Researcher: The target is a CopG family transcriptional regulator: MNRKIGIVGIIVAERNKNAPLVNQILSEHAEIILARMGIPQKETDTGFISLFVEGNTDRIGSLTGKLGMIKGVTVKSLLISEKEKK

The starting nanobody, numbered sequentially along its chain: QVQLQESGGGLEQPGGSLRLSCATSGVDFRESQIGWYRQAPGKQRELVATFPTGDEILYADFVEGRFTISRDNAKNTVYLQMNGLRPEDTAVYYCHALSYDPRTGLFIDYWGQGTQVTVSS

Modelled complex:
């Protein structure tokens, strides 16, 4: 079994510039995103996004890796291995 | 031109150890997601270990603490220390780099040629 469950935190600086690509990447990984919460901070043009994720380890790695490659986007995750169950 | 060159594979007994290396060139080593995948005959390629972002490390569940990924930024090289080898670890191990080109807006996957790891009793 190669699956994780956990949380991904995303800080999006220069939100007006970066949000389109961030949202595209989230959409492409929708199958691993159980829940999403976003909070804008308009004073600094910054967005905060919290995700609950569950799914294939490779797909979570792709999500966090692609997001982290965007200049101005910081990604951190807290993941644990999912026990083999239904 | 991007080049990923793996080395360090071979034949080992169960419980043995191997250290894989991947020398990279032509890729922005510090800004790319770099790691290891493996593919056994008749199976799909699967993640082993990677640096998804920053200093975070992500391991596949089957690693179970037996493998350690590391990197040397001065040498643009990533390593996989494989301990406690099992017959099910038998596979071709590939170095993988994911890079982003802001000029084109594309994410690009690069793959090495692979190095064979064989674990037998």
């Amino acid at each position: 079994m190669n699956r994780k469950i956990g949380i991904v935190g995303i800080i999006v600086a220069e939100r007006n510039k970066n949000a389109p690509l961030v949202n595209q990447i989230l959409s492409e990984h929708a199958e691993i995103i159980l829940a999403r919460m976003g909070i804008p901070q308009k004073e600094t043009d910054t967005g905060f996004i919290s995700l609950f994720v569950e799914g294939n380890t490779d797909r979570i790695g792709s999500l966090t890796g692609k997001l982290g490659m965007i200049k101005g986007v910081t990604v951190k995750s807290l993941l644990i291995s999912e026990k083999e169950k239904k | 031109q991007v080049q990923l060159q793996e080395s360090g594979g071979g034949l080992e007994q169960p419980g043995g150890s191997l250290r894989l290396s991947c020398a990279t060139s032509g890729v922005d080593f510090r800004e790319s997601q770099i790691g290891w995948y493996r593919q056994a005959p008749g199976k799909q390629r699967e993640l082993v270990a990677t640096f998804p972002t920053g200093d975070e490390i992500l391991y596949a569940d089957f690693v179970e603490g037996r493998f350690t990924i590391s990197r040397d930024n001065a040498k643009n090289t990533v390593y996989l220390q494989m301990n406690g080898l099992r017959p099910e670890d038998t596979a071709v191990y590939y170095c993988h780099a994911l890079s982003y080109d802001p000029r084109t807006g594309l994410f690009i996957d690069y793959w090495g040629q692979g190095t064979q790891v064989t674990v037998s009793s």

All structures and outcomes here are computed predictions, untested by experiment.

The first step makes Y59R, L98F and F107L. The binder's Tyr59 hydrogen-bonds through its backbone to target Lys4. In CDR3, Leu98 and Phe107 lie against target Lys66 and Met69, and Phe107 also reaches Ile25. Is binding increased, decreased or unchanged?

Modeller: Predicted binding is greatly decreased, and the nanobody cannot be reliably placed. Reshaping two hydrophobic side chains around target Met69 may spoil their fit, though Y59R could contribute. The starting design remains the running best.

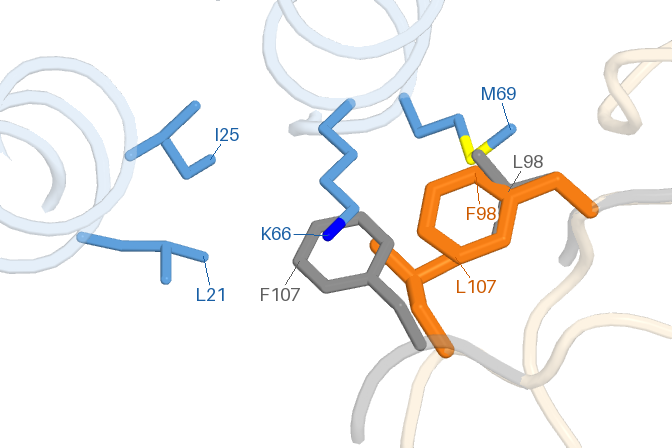
F107L and L98F overlaid on the earlier pose near target Ile25, Lys66 and Met69, with old side chains gray, new ones orange and target residues blue. Throughout, dashed lines are the polar contacts of just the one model drawn; the text follows the consensus of the predictions, so the two can differ.

Researcher: Next come L58I and L98Y. Leu58 in CDR2 rests on target Thr57, and Leu98 on Lys66 and Met69. How does this compare with the running best?

Modeller: It is predicted to bind far worse, with no dependable pose. An aromatic ring may be too bulky at 98, but the two substitutions cannot be separated.

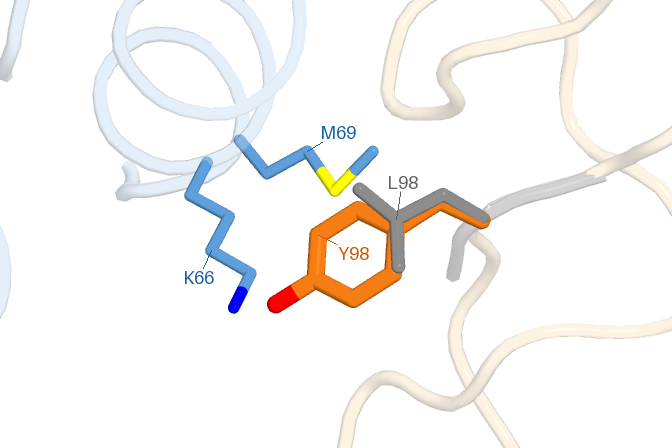
L98Y overlaid on the earlier pose beside target Lys66 and Met69.

Researcher: Take P52I with L106A. Pro52 in CDR2 grazes target Gly61, Thr64 and Gly65, while Leu106 in CDR3 has no lasting contact. Is this affinity-enhancing, reducing or neutral?

Modeller: Affinity-reducing, by prediction. Ile52 only brushes target Thr64. The binder's Thr53 gains contact with target Gly68, but its Gln33 loses a hydrogen bond to the target's Gly61 backbone. Replacing proline may shift the loop.

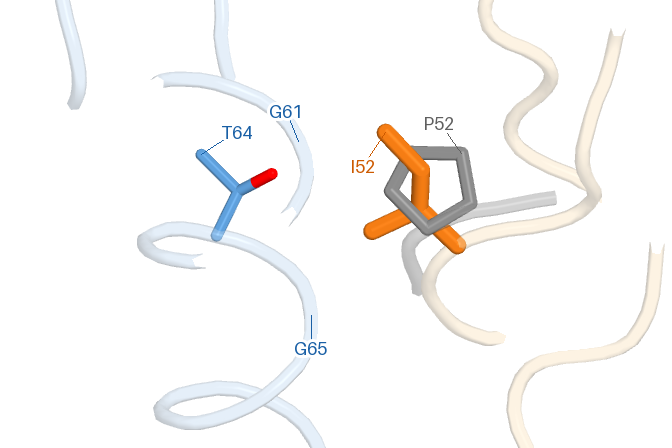
P52I beside target Gly61, Thr64 and Gly65.

Researcher: What happens with Q33N, Y59E and F107E? Gln33 in CDR1 bonds to the target's Gly61 backbone, Tyr59 to Lys4, and Phe107 covers Ile25, Lys66 and Met69.

Modeller: Predicted binding drops sharply, and the placement is uncertain. Asparagine may be too short for the bond, and glutamate at 107 would put charge on a largely nonpolar patch. No single substitution can be blamed.

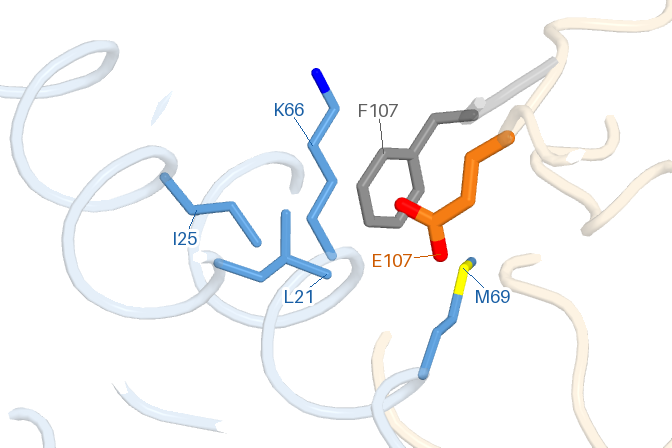
F107E overlaid on the earlier pose near target Leu21, Ile25, Lys66 and Met69.

Researcher: With P52L and F107L, does the binder hold on differently? Pro52 skims the target helix at Gly61 to Gly65, and Phe107 meets Ile25, Lys66 and Met69.

Modeller: Yes, it is predicted to lose much of its hold, with no settled pose. Leucine could crowd the helix at 52, cover too little at 107, or both.

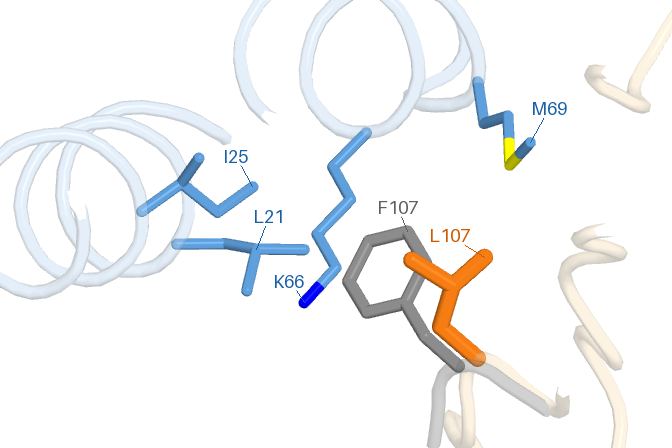
F107L overlaid on the earlier pose near target Ile25, Lys66 and Met69.

Researcher: Now P52H alone, replacing that light contact with target Gly61, Thr64 and Gly65. How would you classify its effect?

Modeller: As a large predicted decrease, without a trustworthy pose. Isoleucine, leucine and histidine have all appeared here in poorer designs, suggesting that the site needs proline's compactness or its backbone constraint.

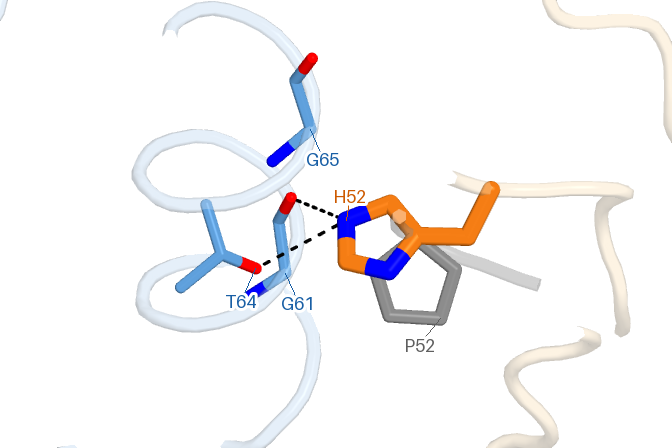
P52H beside target Gly61, Thr64 and Gly65.

Researcher: Next are E56M and S99T. Glu56 in CDR2 lies against target Lys76 and hydrogen-bonds to Ser77 and its backbone. Ser99 in CDR3 brushes target Met69. How does this compare?

Modeller: It is predicted to bind better and becomes the running best. Met56 gives up those hydrogen bonds and rests on target Thr64 and Lys76, while Thr99 still only brushes Met69. Nonpolar contact may help, or threonine may steady CDR3; the credit is unresolved.

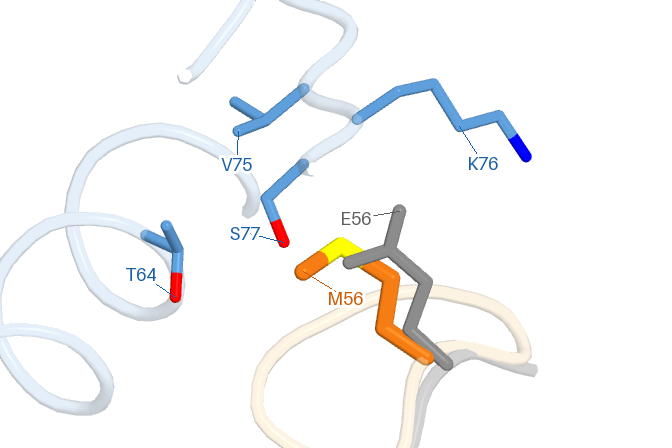
E56M beside target Thr64, Lys76 and Ser77.

Researcher: How would you categorise L98I with Y100F? Leu98 touches target Lys66 and Met69, and Tyr100, also in CDR3, touches Leu21 and Met69.

Modeller: As strongly affinity-reducing in the prediction, with no reliable placement. Phenylalanine retains the ring, so I suspect isoleucine, whose branch near the backbone may fit poorly.

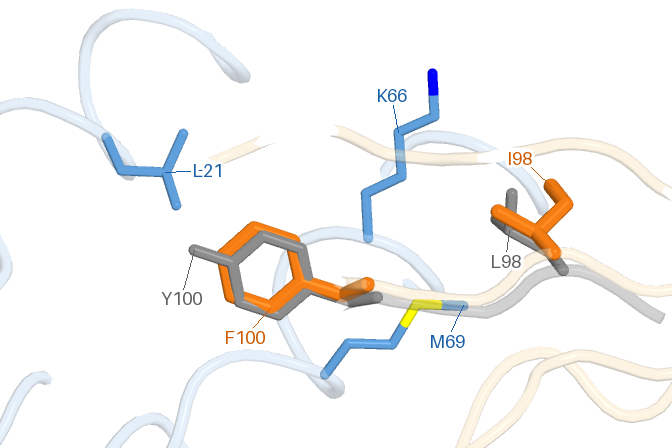
Y100F and L98I beside target Leu21, Lys66 and Met69.

Researcher: What happens with L58I, Y100R and L106G? Leu58 meets target Thr57, Tyr100 meets Leu21 and Met69, and Leu106 has no stable partner.

Modeller: Predicted binding goes down. Ile58 contacts target Leu79 instead of Thr57, Arg100 keeps Met69 but loses Leu21, and Gly106 remains unengaged. Losing the ring may matter, as may a looser CDR3.

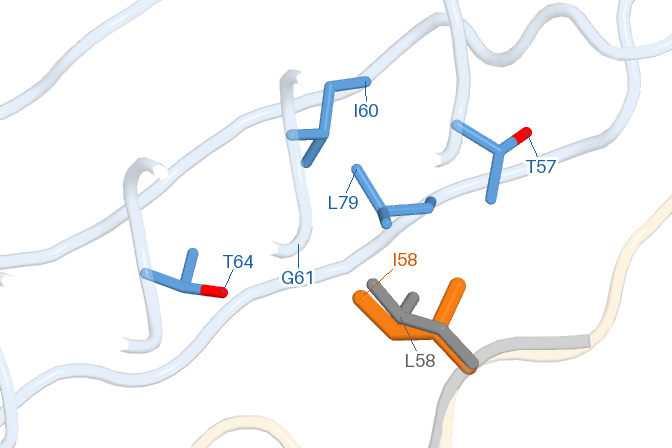
L58I among target Thr57, Ile60, Thr64 and Leu79.

Researcher: Asp55 in CDR2 makes no lasting target contact. Does D55G change the binder's hold?

Modeller: Yes, it is predicted to hold on better, making this the running best. Gly55 forms a backbone-to-backbone hydrogen bond with target Val75. The binder's Gly54 backbone bonds to target Thr64, and its Thr53 bonds to the Gly65 backbone and touches Met69. Met56 leaves target Thr64 and Lys76 for Ser77, Leu78 and Leu79. Glycine probably permits a loop shape that fits along the target's strand.

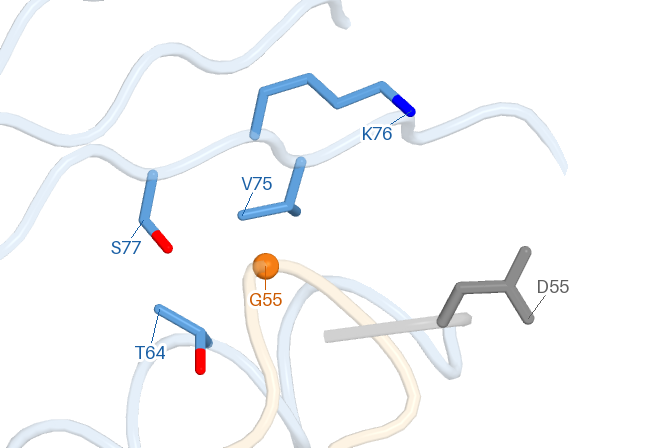
D55G beside target Thr64, Val75 and Ser77, with the old binder overlaid on the new pose.

Researcher: Classify T53M, G55K and L98Y together. Thr53 bonds to target Gly65 and touches Gly68 and Met69, Gly55 pairs with Val75, and Leu98 meets Lys66 and Met69.

Modeller: Predicted binding is greatly decreased, and the pose is unresolved. Methionine lacks threonine's hydroxyl, lysine restricts the backbone more than glycine, and tyrosine adds bulk. Any could be responsible.

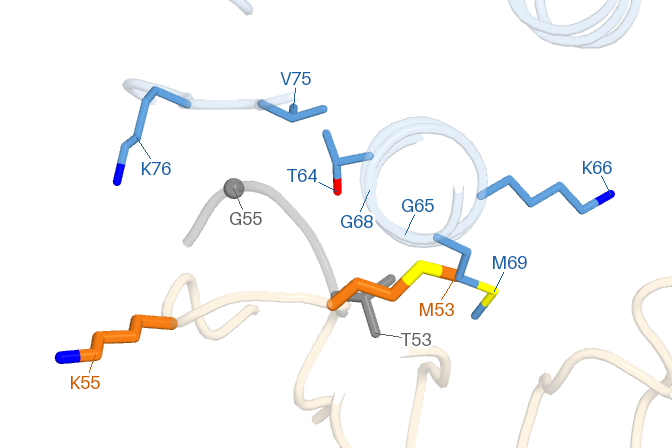
T53M and G55K overlaid on the earlier pose near target Gly65, Met69 and Val75.

Researcher: How does M56E with Y100F compare? Met56 bonds through its backbone to target Ser77 and rests on Leu78 and Leu79. Tyr100 touches target Leu21 and Met69.

Modeller: It is predicted to bind comparably, so the running best stays. Glu56 keeps the Ser77 bond and Leu79 contact, and adds a bond to the target's Leu79 backbone. Phe100 keeps tyrosine's partners. The hydroxyl seems dispensable, which strengthens my earlier suspicion of L98I.

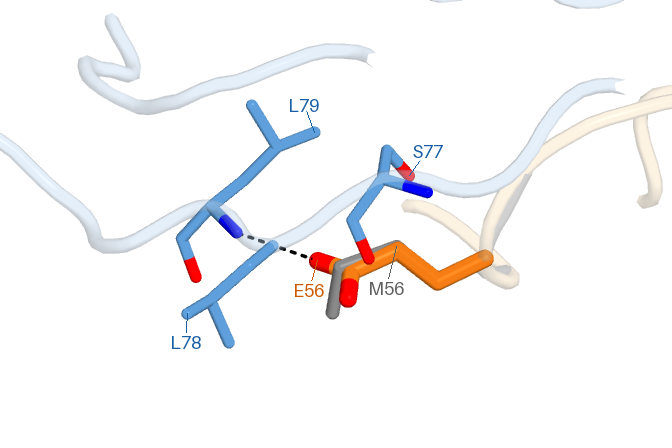
M56E beside target Ser77, Leu78 and Leu79.

Researcher: And M56D alone, at that same contact with target Ser77, Leu78 and Leu79: which category?

Modeller: Affinity-reducing, as modelled. Asp56 keeps the backbone bond but loses both leucines. Since glutamate is tolerated with the same charge, aspartate is probably too short.

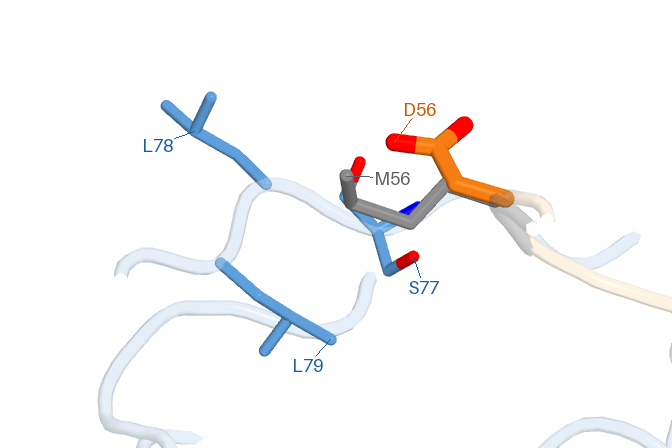
M56D beside target Ser77, Leu78 and Leu79.

Researcher: What happens with S32D, G55A and L98T? Ser32 in CDR1 grazes target Met69, Gly55 pairs with Val75, and Leu98 lies on Lys66 and Met69.

Modeller: Predicted binding falls steeply, with no convincing pose. Alanine may hinder the CDR2 turn, while the others add polarity near target Met69. Every design replacing Leu98 has fared far worse, though always with other substitutions present.

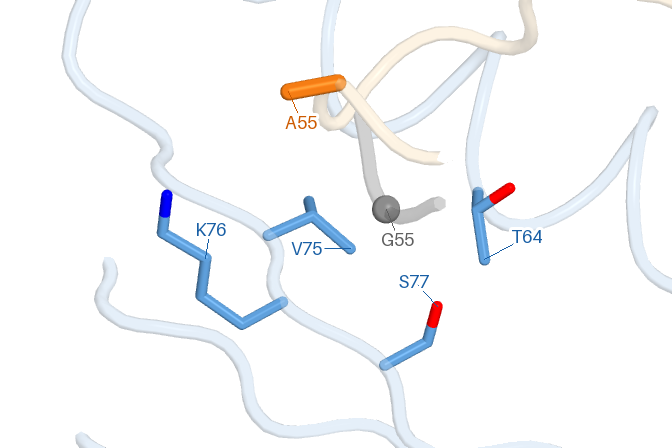
G55A overlaid on the earlier pose near target Thr64, Val75 and Ser77.

Researcher: Does M56E with L106A alter the hold? Met56 lies along target Ser77 to Leu79, and Leu106 has no regular contact.

Modeller: Not really; predicted binding is about the same, and neither is kept. Glu56 retains target Ser77 and Leu79, and Ala106 stays unengaged. That points to P52I as the likelier problem when it accompanied L106A.

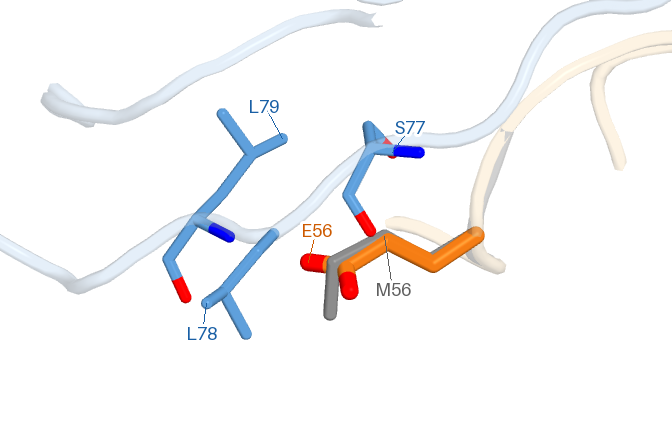
M56E near target Ser77, Leu78 and Leu79.

Researcher: Classify F107D, which replaces the ring against target Ile25, Lys66 and Met69.

Modeller: Predicted binding is greatly decreased, and no placement is credible. This isolates position 107: a nearby target lysine apparently cannot compensate for trading a broad hydrophobic surface for a small charged group. The poorer leucine and glutamate variants also fit a need for the ring.

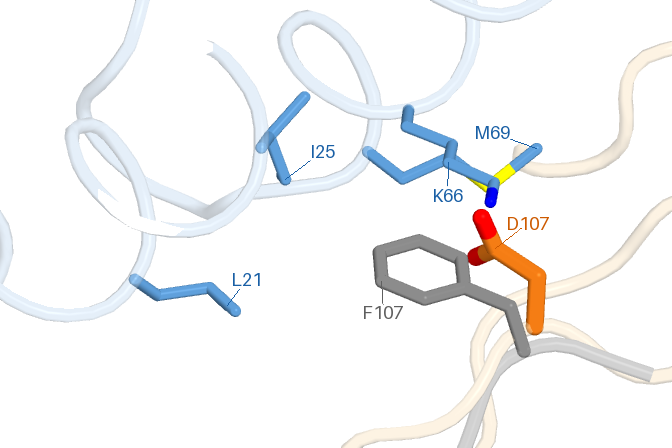
F107D overlaid on the earlier pose near target Ile25, Lys66 and Met69.

Researcher: Now M56E, Y100F and I108P. Met56 meets target Ser77 to Leu79, Tyr100 meets Leu21 and Met69, and Ile108 in CDR3 has no persistent contact. How does this compare?

Modeller: It is predicted to bind better and becomes the running best. Glu56 keeps target Ser77 and Leu79, and Phe100 keeps Leu21 and Met69. Pro108 has no lasting contact either, but neighbouring Phe107 now also reaches target Leu21. Because M56E with Y100F was neutral, I108P appears to make the difference, perhaps by stiffening CDR3.

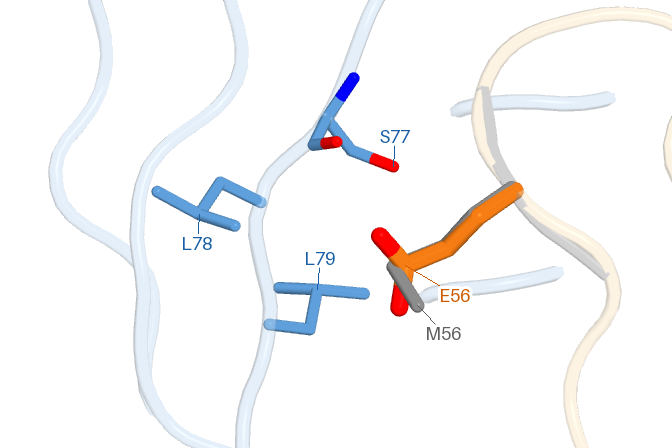
M56E alongside target Ser77, Leu78 and Leu79.

Researcher: Which design is best overall?

Modeller: That one, carrying D55G, S99T, Y100F and I108P, with position 56 back to glutamate. It is predicted to bind far better than the start, with a confidently modelled interface.

Its sequence is: QVQLQESGGGLEQPGGSLRLSCATSGVDFRESQIGWYRQAPGKQRELVATFPTGGEILYADFVEGRFTISRDNAKNTVYLQMNGLRPEDTAVYYCHALTFDPRTGLFPDYWGQGTQVTVSS

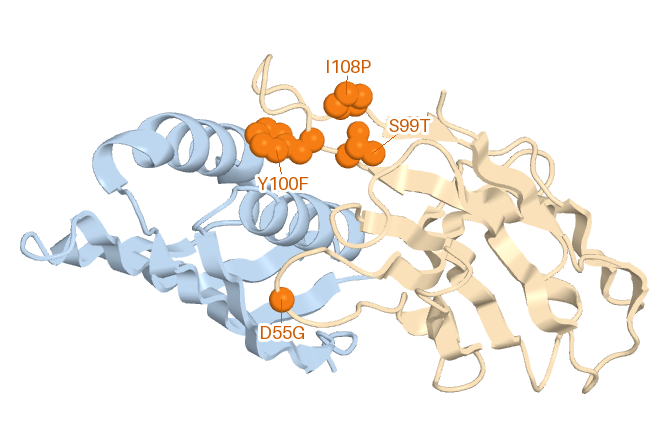
The final complex, with the target pale blue, the binder pale orange and side chains differing from the start as orange spheres.

Researcher: What does this target want from a binder?

Modeller: The predictions favor hydrophobic CDR3 side chains over target Leu21, Ile25, Lys66 and Met69: leucine at 98, an aromatic ring at 100 and phenylalanine at 107, with proline at 108. In CDR2 they favor Pro52, Thr53 and glycines at 54 and 55, allowing hydrogen bonds to target Thr64, Gly65 and Val75. Position 56 suits glutamate or methionine, long enough to reach target Leu79.

The binder also keeps Gln33 bonded to target Gly61, Tyr37, Leu47 and Leu58 around target Thr57 and Asp58, and the Tyr59 backbone bonded to target Lys4. Its Asp61 forms a salt bridge with that lysine and bonds to target Asn2, Arg3 and Ser81. None of these was varied alone.

The predictions argue against bulk at 52, aspartate at 56 and charge at 107, and more tentatively against replacing Gly55 or Leu98.